The target is an acetyltransferase (GNAT) family protein from Bacillus.

Target sequence: MYIVKANVNDATELARVHVDSWRETYEGIMPKEVLDKKSYKKREGLWRKILQEQHSHVYVAKTVDGKIIGFADGGKERTGSYGYDGELYAIYILKEYQRNQLGKRLLKAVAVDLYENGCYSMLVWVVASNPSKYFYEALQGSFVDKKQIEELHVEETAYGWKDIKTLLK

Starting binder: QKWTYEELKERARELVKTNSRERLREIGERVARALQLPFFFFSFDDDTSDDDVVDNFTFLLYELQQ

A model of the two together, with the target as the first chain:
Amino acid sequence: MYIVKANVNDATELARVHVDSWRETYEGIMPKEVLDKKSYKKREGLWRKILQEQHSHVYVAKTVDGKIIGFADGGKERTGSYGYDGELYAIYILKEYQRNQLGKRLLKAVAVDLYENGCYSMLVWVVASNPSKYFYEALQGSFVDKKQIEELHVEETAYGWKDIKTLLK
Amino acid sequence: QKWTYEELKERARELVKTNSRERLREIGERVARALQLPFFFFSFDDDTSDDDVVDNFTFLLYELQQ
Repeated sequence: MYIVKANVNDATELARVHVDSWRETYEGIMPKEVLDKKSYKKREGLWRKILQEQHSHVYVAKTVDGKIIGFADGGKERTGSYGYDGELYAIYILKEYQRNQLGKRLLKAVAVDLYENGCYSMLVWVVASNPSKYFYEALQGSFVDKKQIEELHVEETAYGWKDIKTLLK
Repeated sequence: QKWTYEELKERARELVKTNSRERLREIGERVARALQLPFFFFSFDDDTSDDDVVDNFTFLLYELQQ
């Protein structure tokens, strides 16, 4: 299992993993017609846009036979309001691979790339009730802010690293 | 208590009915990002049907209760 920076040629496989994982996860939970509406082609197009943009830094985890089993994405902090240079936008690992420190390895890869591109701090947003906050706290992430999404009765919490090199050790 | 799929869909319909497309895009993107899920590209354009937007929010609401 290894981690590499994604390029546009990974868009098709990322789209396949995304749609297949969605369908598998929600089979029996959501109607088949809803699951069948997810388009591989539309998802591939979205991934191509991201992979061609200079502001996103996507890393993929692959098995030895080249199958994508997880990814992380980061870039410049999007609001400009918190004094943080970078942001982790997403991290996703297929359920059966959610072990072996893969989340930390993906996050570290994004952090290294952000550091090499002039981002010396980073934040991440999580749903306040989501236990993933403990993952970020264990990596020495500090509370930054908390915001409501009133229409959904949801609280999101930001955690951050004022010195991104903390993630590189 | 967890809501059923049909209950979440009805909540999603109300959300779509009571908010602008611009606001729906904003909150969808924020929630998808905060959930750390592969659909962080939660987006839709003017041609996306209301039913498809409802389905997207039904999914997000389901994830939020997990």

Every structure and outcome here was predicted by computation, and none was measured.

Step 1 made Y5->R in the binder's helix 1 and D55->P in helix 3. Y5 had rested against the target's M30 and P31, while D55 had touched its V34 and formed a salt bridge with its K37. The pair was predicted to be harmful, so the starting design remained the baseline, the best design so far. R5 reached target I29 instead, and P55 lost the salt bridge. Proline, which lacks a backbone NH, may also have strained the helix.

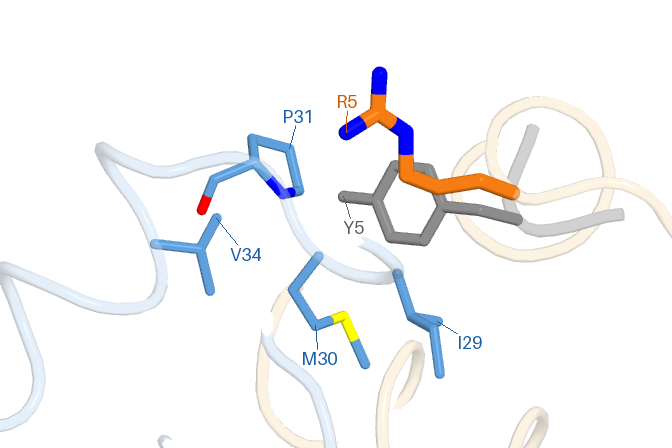
Y5->R near target I29, M30, P31 and V34, with the old side chain gray, the new one orange and target residues blue. Each close-up shows one of several predicted models, with close polar atoms joined by dashes; some don't hold up in repeat predictions, and the text doesn't count them.

Step 2 combined R33->M and A34->G in helix 2, P38->L in the following loop and L64->I in helix 3. On the target, R33 had lain against the like-charged R78, A34 against V126 and V127, P38 against H18 and F71, and L64 against V127 and V154. Predicted to be harmless but no better, the set was dropped. M33 removed the charge clash, L38 added target Y92, and I64 traded target V127 for L152. G34 lost its packing but kept a backbone hydrogen bond to target V127. Gains and losses may have cancelled.

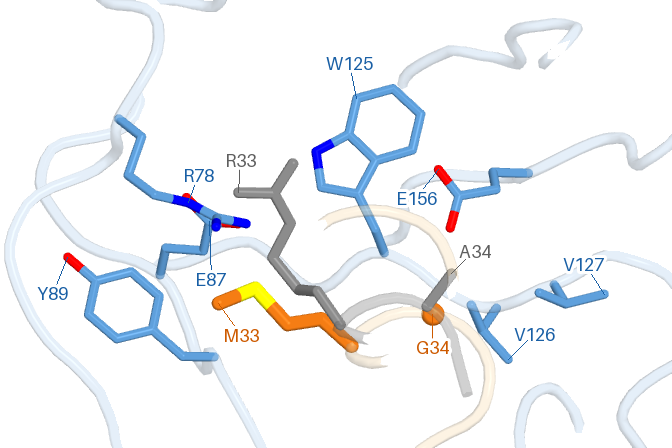
A34->G and R33->M near target R78, Y89, V126 and V127.

Step 3 introduced R23->Y in helix 2 and F39->Y in the loop. R23 had formed a salt bridge with target E151, and F39 had only grazed target H18. The predicted effect was neutral, and the baseline stood. Y23 leaned on E151 and hydrogen-bonded to it, perhaps making up for the salt bridge, while Y39 stayed at the margin.

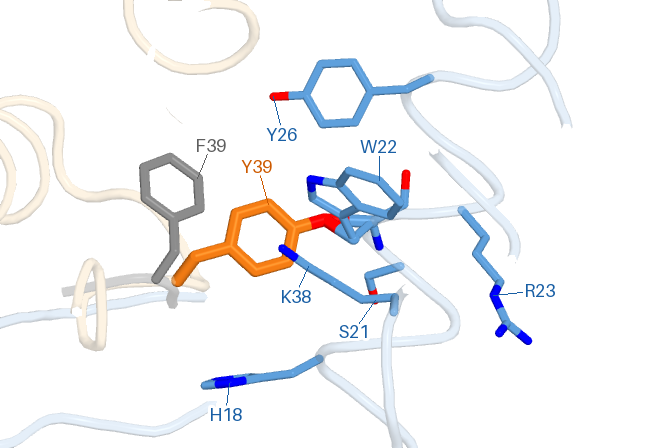
F39->Y near target H18, S21 and W22.

Step 4 paired L15->N in helix 1 with R33->D. L15 had covered target E151 and L152, and R33 had faced target R78. This was predicted to be harmful and was discarded. D33 turned repulsion into a salt bridge with R78, but N15 made little contact, and binder R30 let go of target Q148 and I149. The new charge pair apparently could not repay those losses.

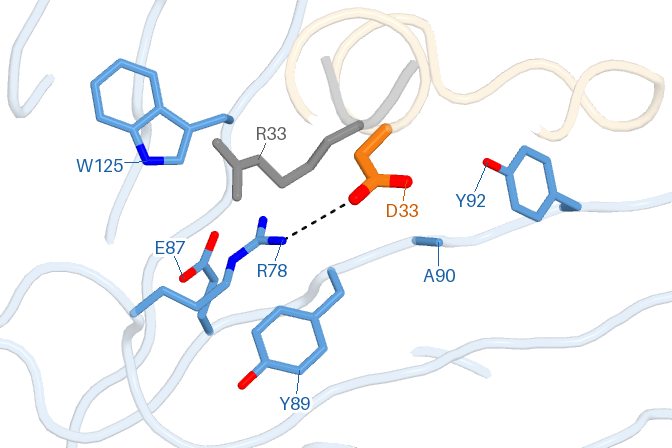
R33->D near target R78, E87 and Y89.

Step 5 made R23->F, R33->I, N56->E and L64->Y across helices 2 and 3. On the target, R23 had paired with E151, R33 had touched R78, N56 had hydrogen-bonded to K38, and L64 had met V127 and V154. Together they were predicted to be harmful, and none was kept. E56 formed salt bridges with target K38 and R43, I33 added target Y89, and Y64 bonded to the backbone of target E155. F23, however, offered E151 no polar partner, one possible cost alongside the bulk of Y64.

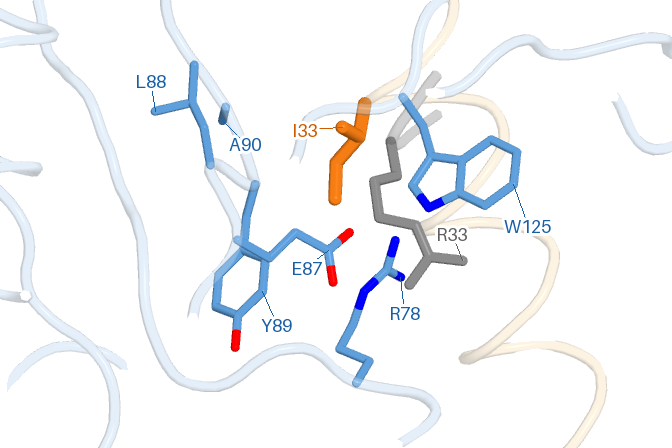
R33->I near target R78, Y89 and W125.

Step 6 tried R11->Y in helix 1 and E63->L in helix 3. R11 had hydrogen-bonded to the backbone of target L152, and E63 to target Y26. The mutations were predicted to be harmless, with no gain to displace the baseline. Y11 bonded to the backbone of target E151 instead. L63 left Y26, but the backbone of binder F59 took up a bond to it, so substitute hydrogen bonds probably compensated.

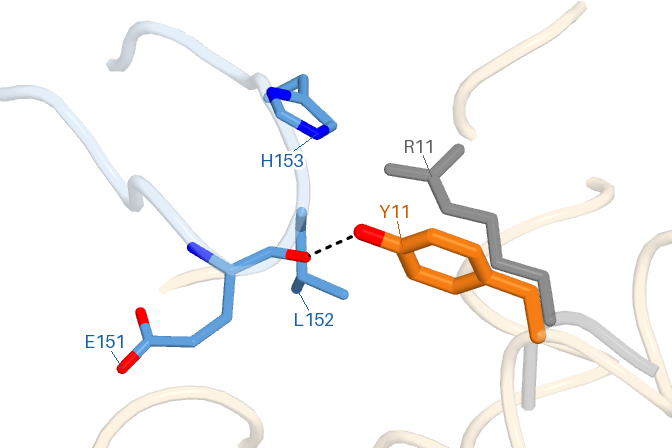
R11->Y near target E151, L152 and H153.

Step 7 brought together Y5->L, V31->I in helix 2, R33->K and L64->Q. The old target partners were M30 and P31 for Y5, I149 and L152 for V31, R78 for R33, and V127 and V154 for L64. A harmful effect was predicted, leaving the baseline in place. I31 shifted to target L152 and V154, and K33 paired with target E87 while still close to R78. L5 lost P31 and Q64 lost V127, suggesting that thinner hydrophobic packing contributed.

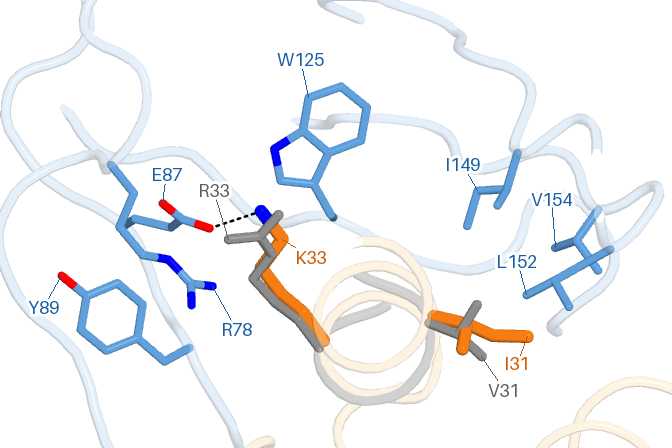
R33->K and V31->I near target R78, E87, L152 and V154.

Step 8 made A34->V, F41->A in the loop, and D55->S and F59->G in helix 3. On the target, A34 had touched V126 and V127, F41 had met H18, D55 had held V34 and K37, and F59 had nestled among W22, Y26 and M30. The combination was predicted to be harmful and was set aside. V34 added target W125 and E156, but the three smaller residues gave up most of their packing, although G59 bonded to Y26 through its backbone. Removing two aromatic rings was a likely cost.

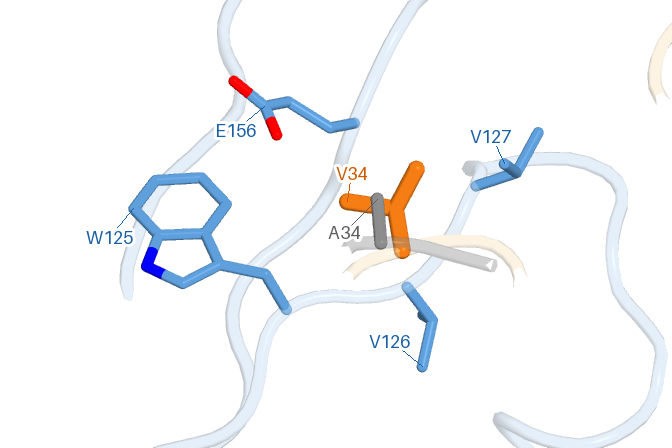
A34->V near target W125, V126, V127 and E156.

Step 9 changed helix 3 with F59->I and L64->Y. F59 had contacted target W22, Y26 and M30, and L64 target V127 and V154. The baseline stayed, as the pair was predicted to be harmful. Both new residues kept those partners, and Y64 added a backbone bond to target E155, so the contacts offered no clear explanation. The new shapes may simply have fitted less well.

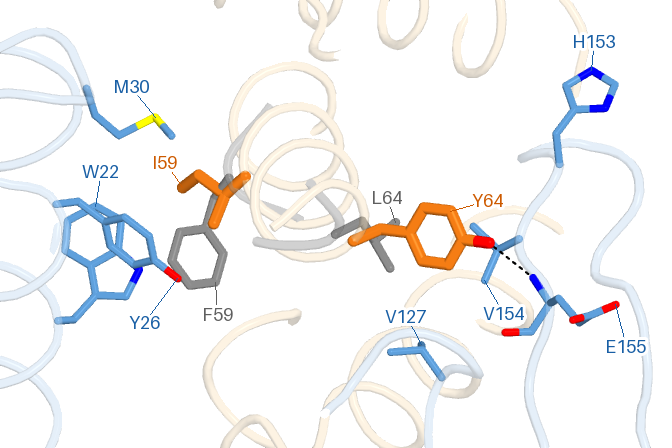
L64->Y and F59->I near target W22, Y26, M30, V154 and E155.

Step 10 placed R23->H and V31->F in helix 2, where R23 had paired with target E151 and V31 had sat against target I149 and L152. These mutations were predicted to be harmful and were not kept. H23 retained a hydrogen bond to E151. F31 met target L152 and V154, while binder L64 lost V154, hinting that the large ring crowded its neighbour out.

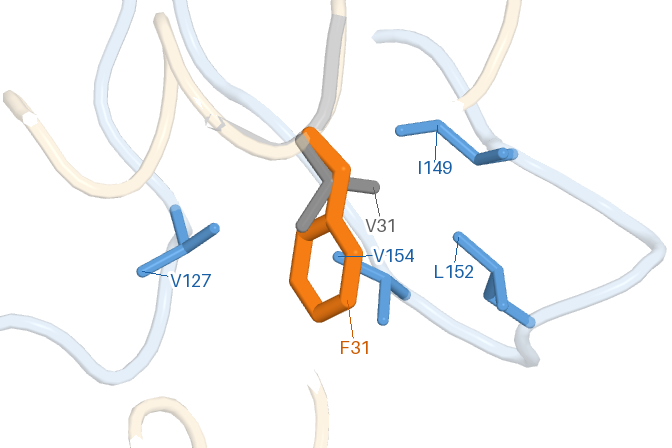
V31->F near target I149, L152 and V154.

Step 11 put two acids in the loop, L37->E and F40->E. L37 had brushed target A90, and F40 had lain on target W47 and I50. The pair was predicted to be helpful and became the new baseline. E37 made only marginal contact and E40 kept just I50, but binder Q36 gained target A90 and V124, and binder R33 moved away from target R78. The benefit may therefore have come from a resettled pose, and neither mutation could be credited alone.

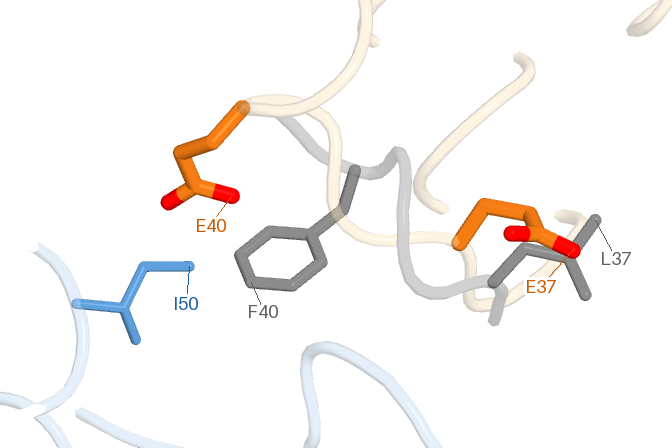
F40->E and L37->E with target I50, the old binder overlaid on the new pose.

Step 12 added L8->M in helix 1 and F39->V in the loop, neither of which had been in steady contact with the target. The predicted effect was helpful, and both joined the baseline. M8 still had no steady partner, and V39 only skimmed target R78. Elsewhere, binder E37 gained a hydrogen bond to target H18, and binder Y5 and Y62 gained target V34 and M30, respectively. The benefit was probably indirect.

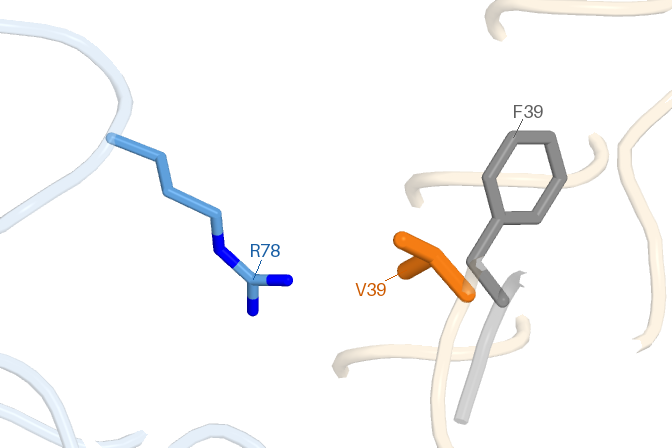
F39->V near target R78.

Step 13 made V31->A and, in the loop, S43->G. V31 by then only brushed target I149 and L152, and S43 had no lasting contact. The trimming was predicted to be harmless, without benefit, and was not adopted. A31 kept the same light contacts and G43 gained none, suggesting that neither side chain had been contributing much.

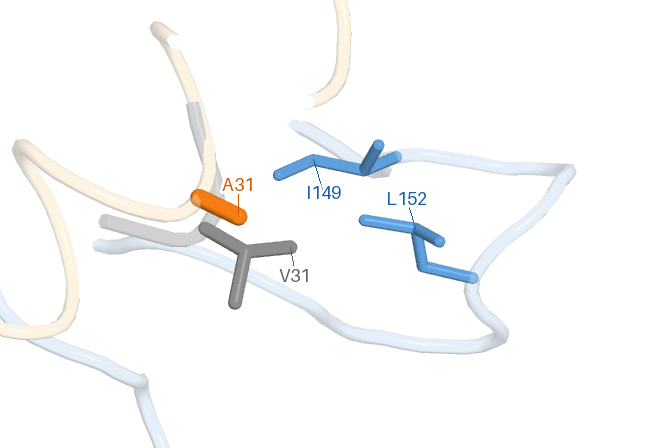
V31->A near target I149 and L152.

Step 14 combined A34->L with Y62->L in helix 3. A34 had touched target V126 and V127, bonding backbone to backbone with the latter, and Y62 had covered target Y26, I29 and M30. The pair was predicted to be very harmful and was discarded. L62 retained only M30. L34 added target W125 and E156 but lost the backbone bond, and binder R33 lost its salt bridge to E156. Leucine's bulk plausibly pushed the two backbones apart.

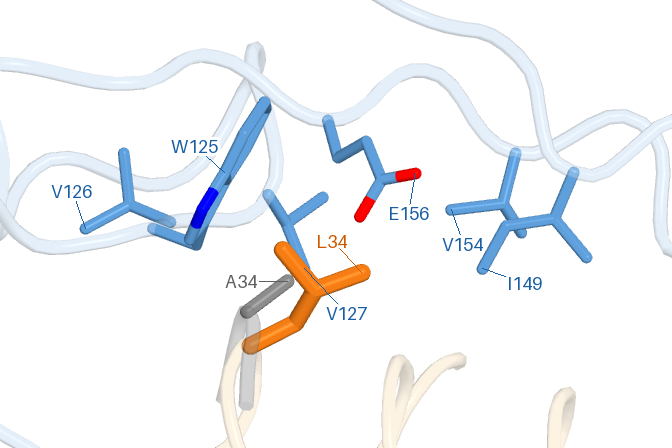
A34->L near target W125, V126, V127 and E156.

Step 15 replaced two helix 2 arginines, with R30->M and R33->L. Both had formed salt bridges with target E156. R30 had also held target I149 and the Q148 backbone, and R33 had lain on target W125. A strongly harmful effect was predicted, so the baseline held. M30 kept only I149, and L33 turned toward target R78 and Y89. Losing both salt bridges was the likely cause. Replacing R33 had been tolerated in step 2, but in that earlier baseline it had not yet paired with E156.

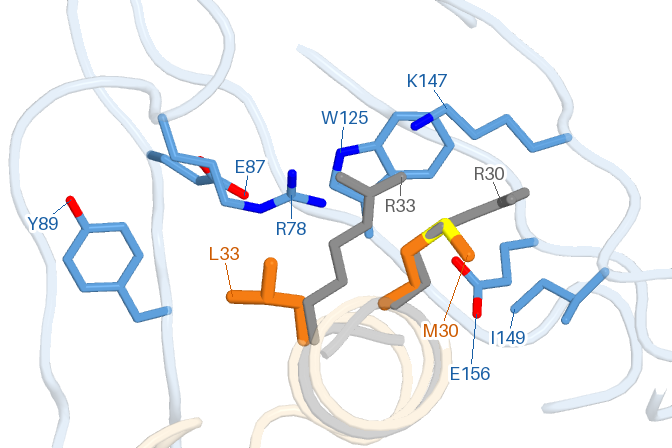
R33->L and R30->M near target R78, W125, I149 and E156.

Step 16 made the loop mutations N19->Y and F44->I, along with V31->A and Y62->N. On the target, N19 had grazed E151, V31 had grazed I149 and L152, and Y62 had covered Y26, I29 and M30, while F44 had no steady partner. The set was predicted to be helpful and was kept. Y19 settled against E151, and N62 gave up I29 but hydrogen-bonded to Y26. A31 and I44 gained nothing directly, making Y19 and N62 plausible contributors, though neither was tested alone.

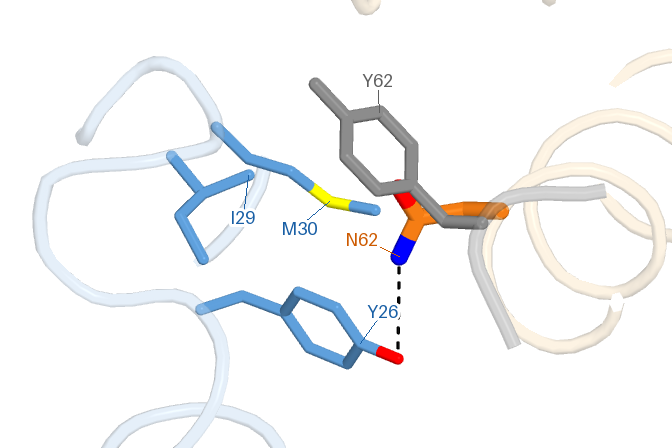
Y62->N near target Y26, I29 and M30.

The design from step 16 was the best overall, predicted to be far better than the start. It carried L8->M, N19->Y, V31->A, L37->E, F39->V, F40->E, F44->I and Y62->N.

Final binder: QKWTYEEMKERARELVKTYSRERLREIGERAARALQEPVEFFSIDDDTSDDDVVDNFTFLLNELQQ

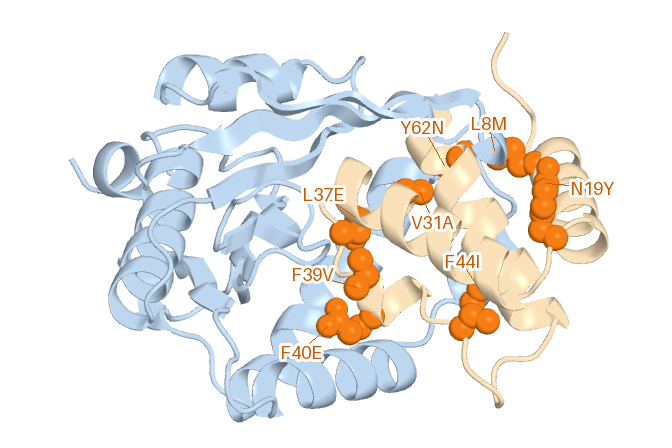
The final complex, with the target pale blue, the binder pale orange and side chains that differ from the start as orange spheres.

The predictions favored a binder that held helix 2 close against the target's strands. That meant arginines at binder positions 30 and 33 to pair with target E156, a small residue at 34 to preserve the backbone bond to target V127, and a compact one at 31. Binder Q36, never mutated, hydrogen-bonded to target W125 and Y136. Around this core, the favored binder had aromatic rings at 5, 19, 41 and 59, an aliphatic side chain at 64, acids at 37 and 40, and hydrogen-bonding groups at 23 and 62 for target E151 and Y26.

Because mutations always came in groups, these preferences remained inferences. The predictions argued against bulk at binder positions 31 and 34, tyrosine or glutamine at 64, proline in helix 3 and, especially, removing both arginines that faced target E156. They also discouraged trading away existing packing for a new salt bridge.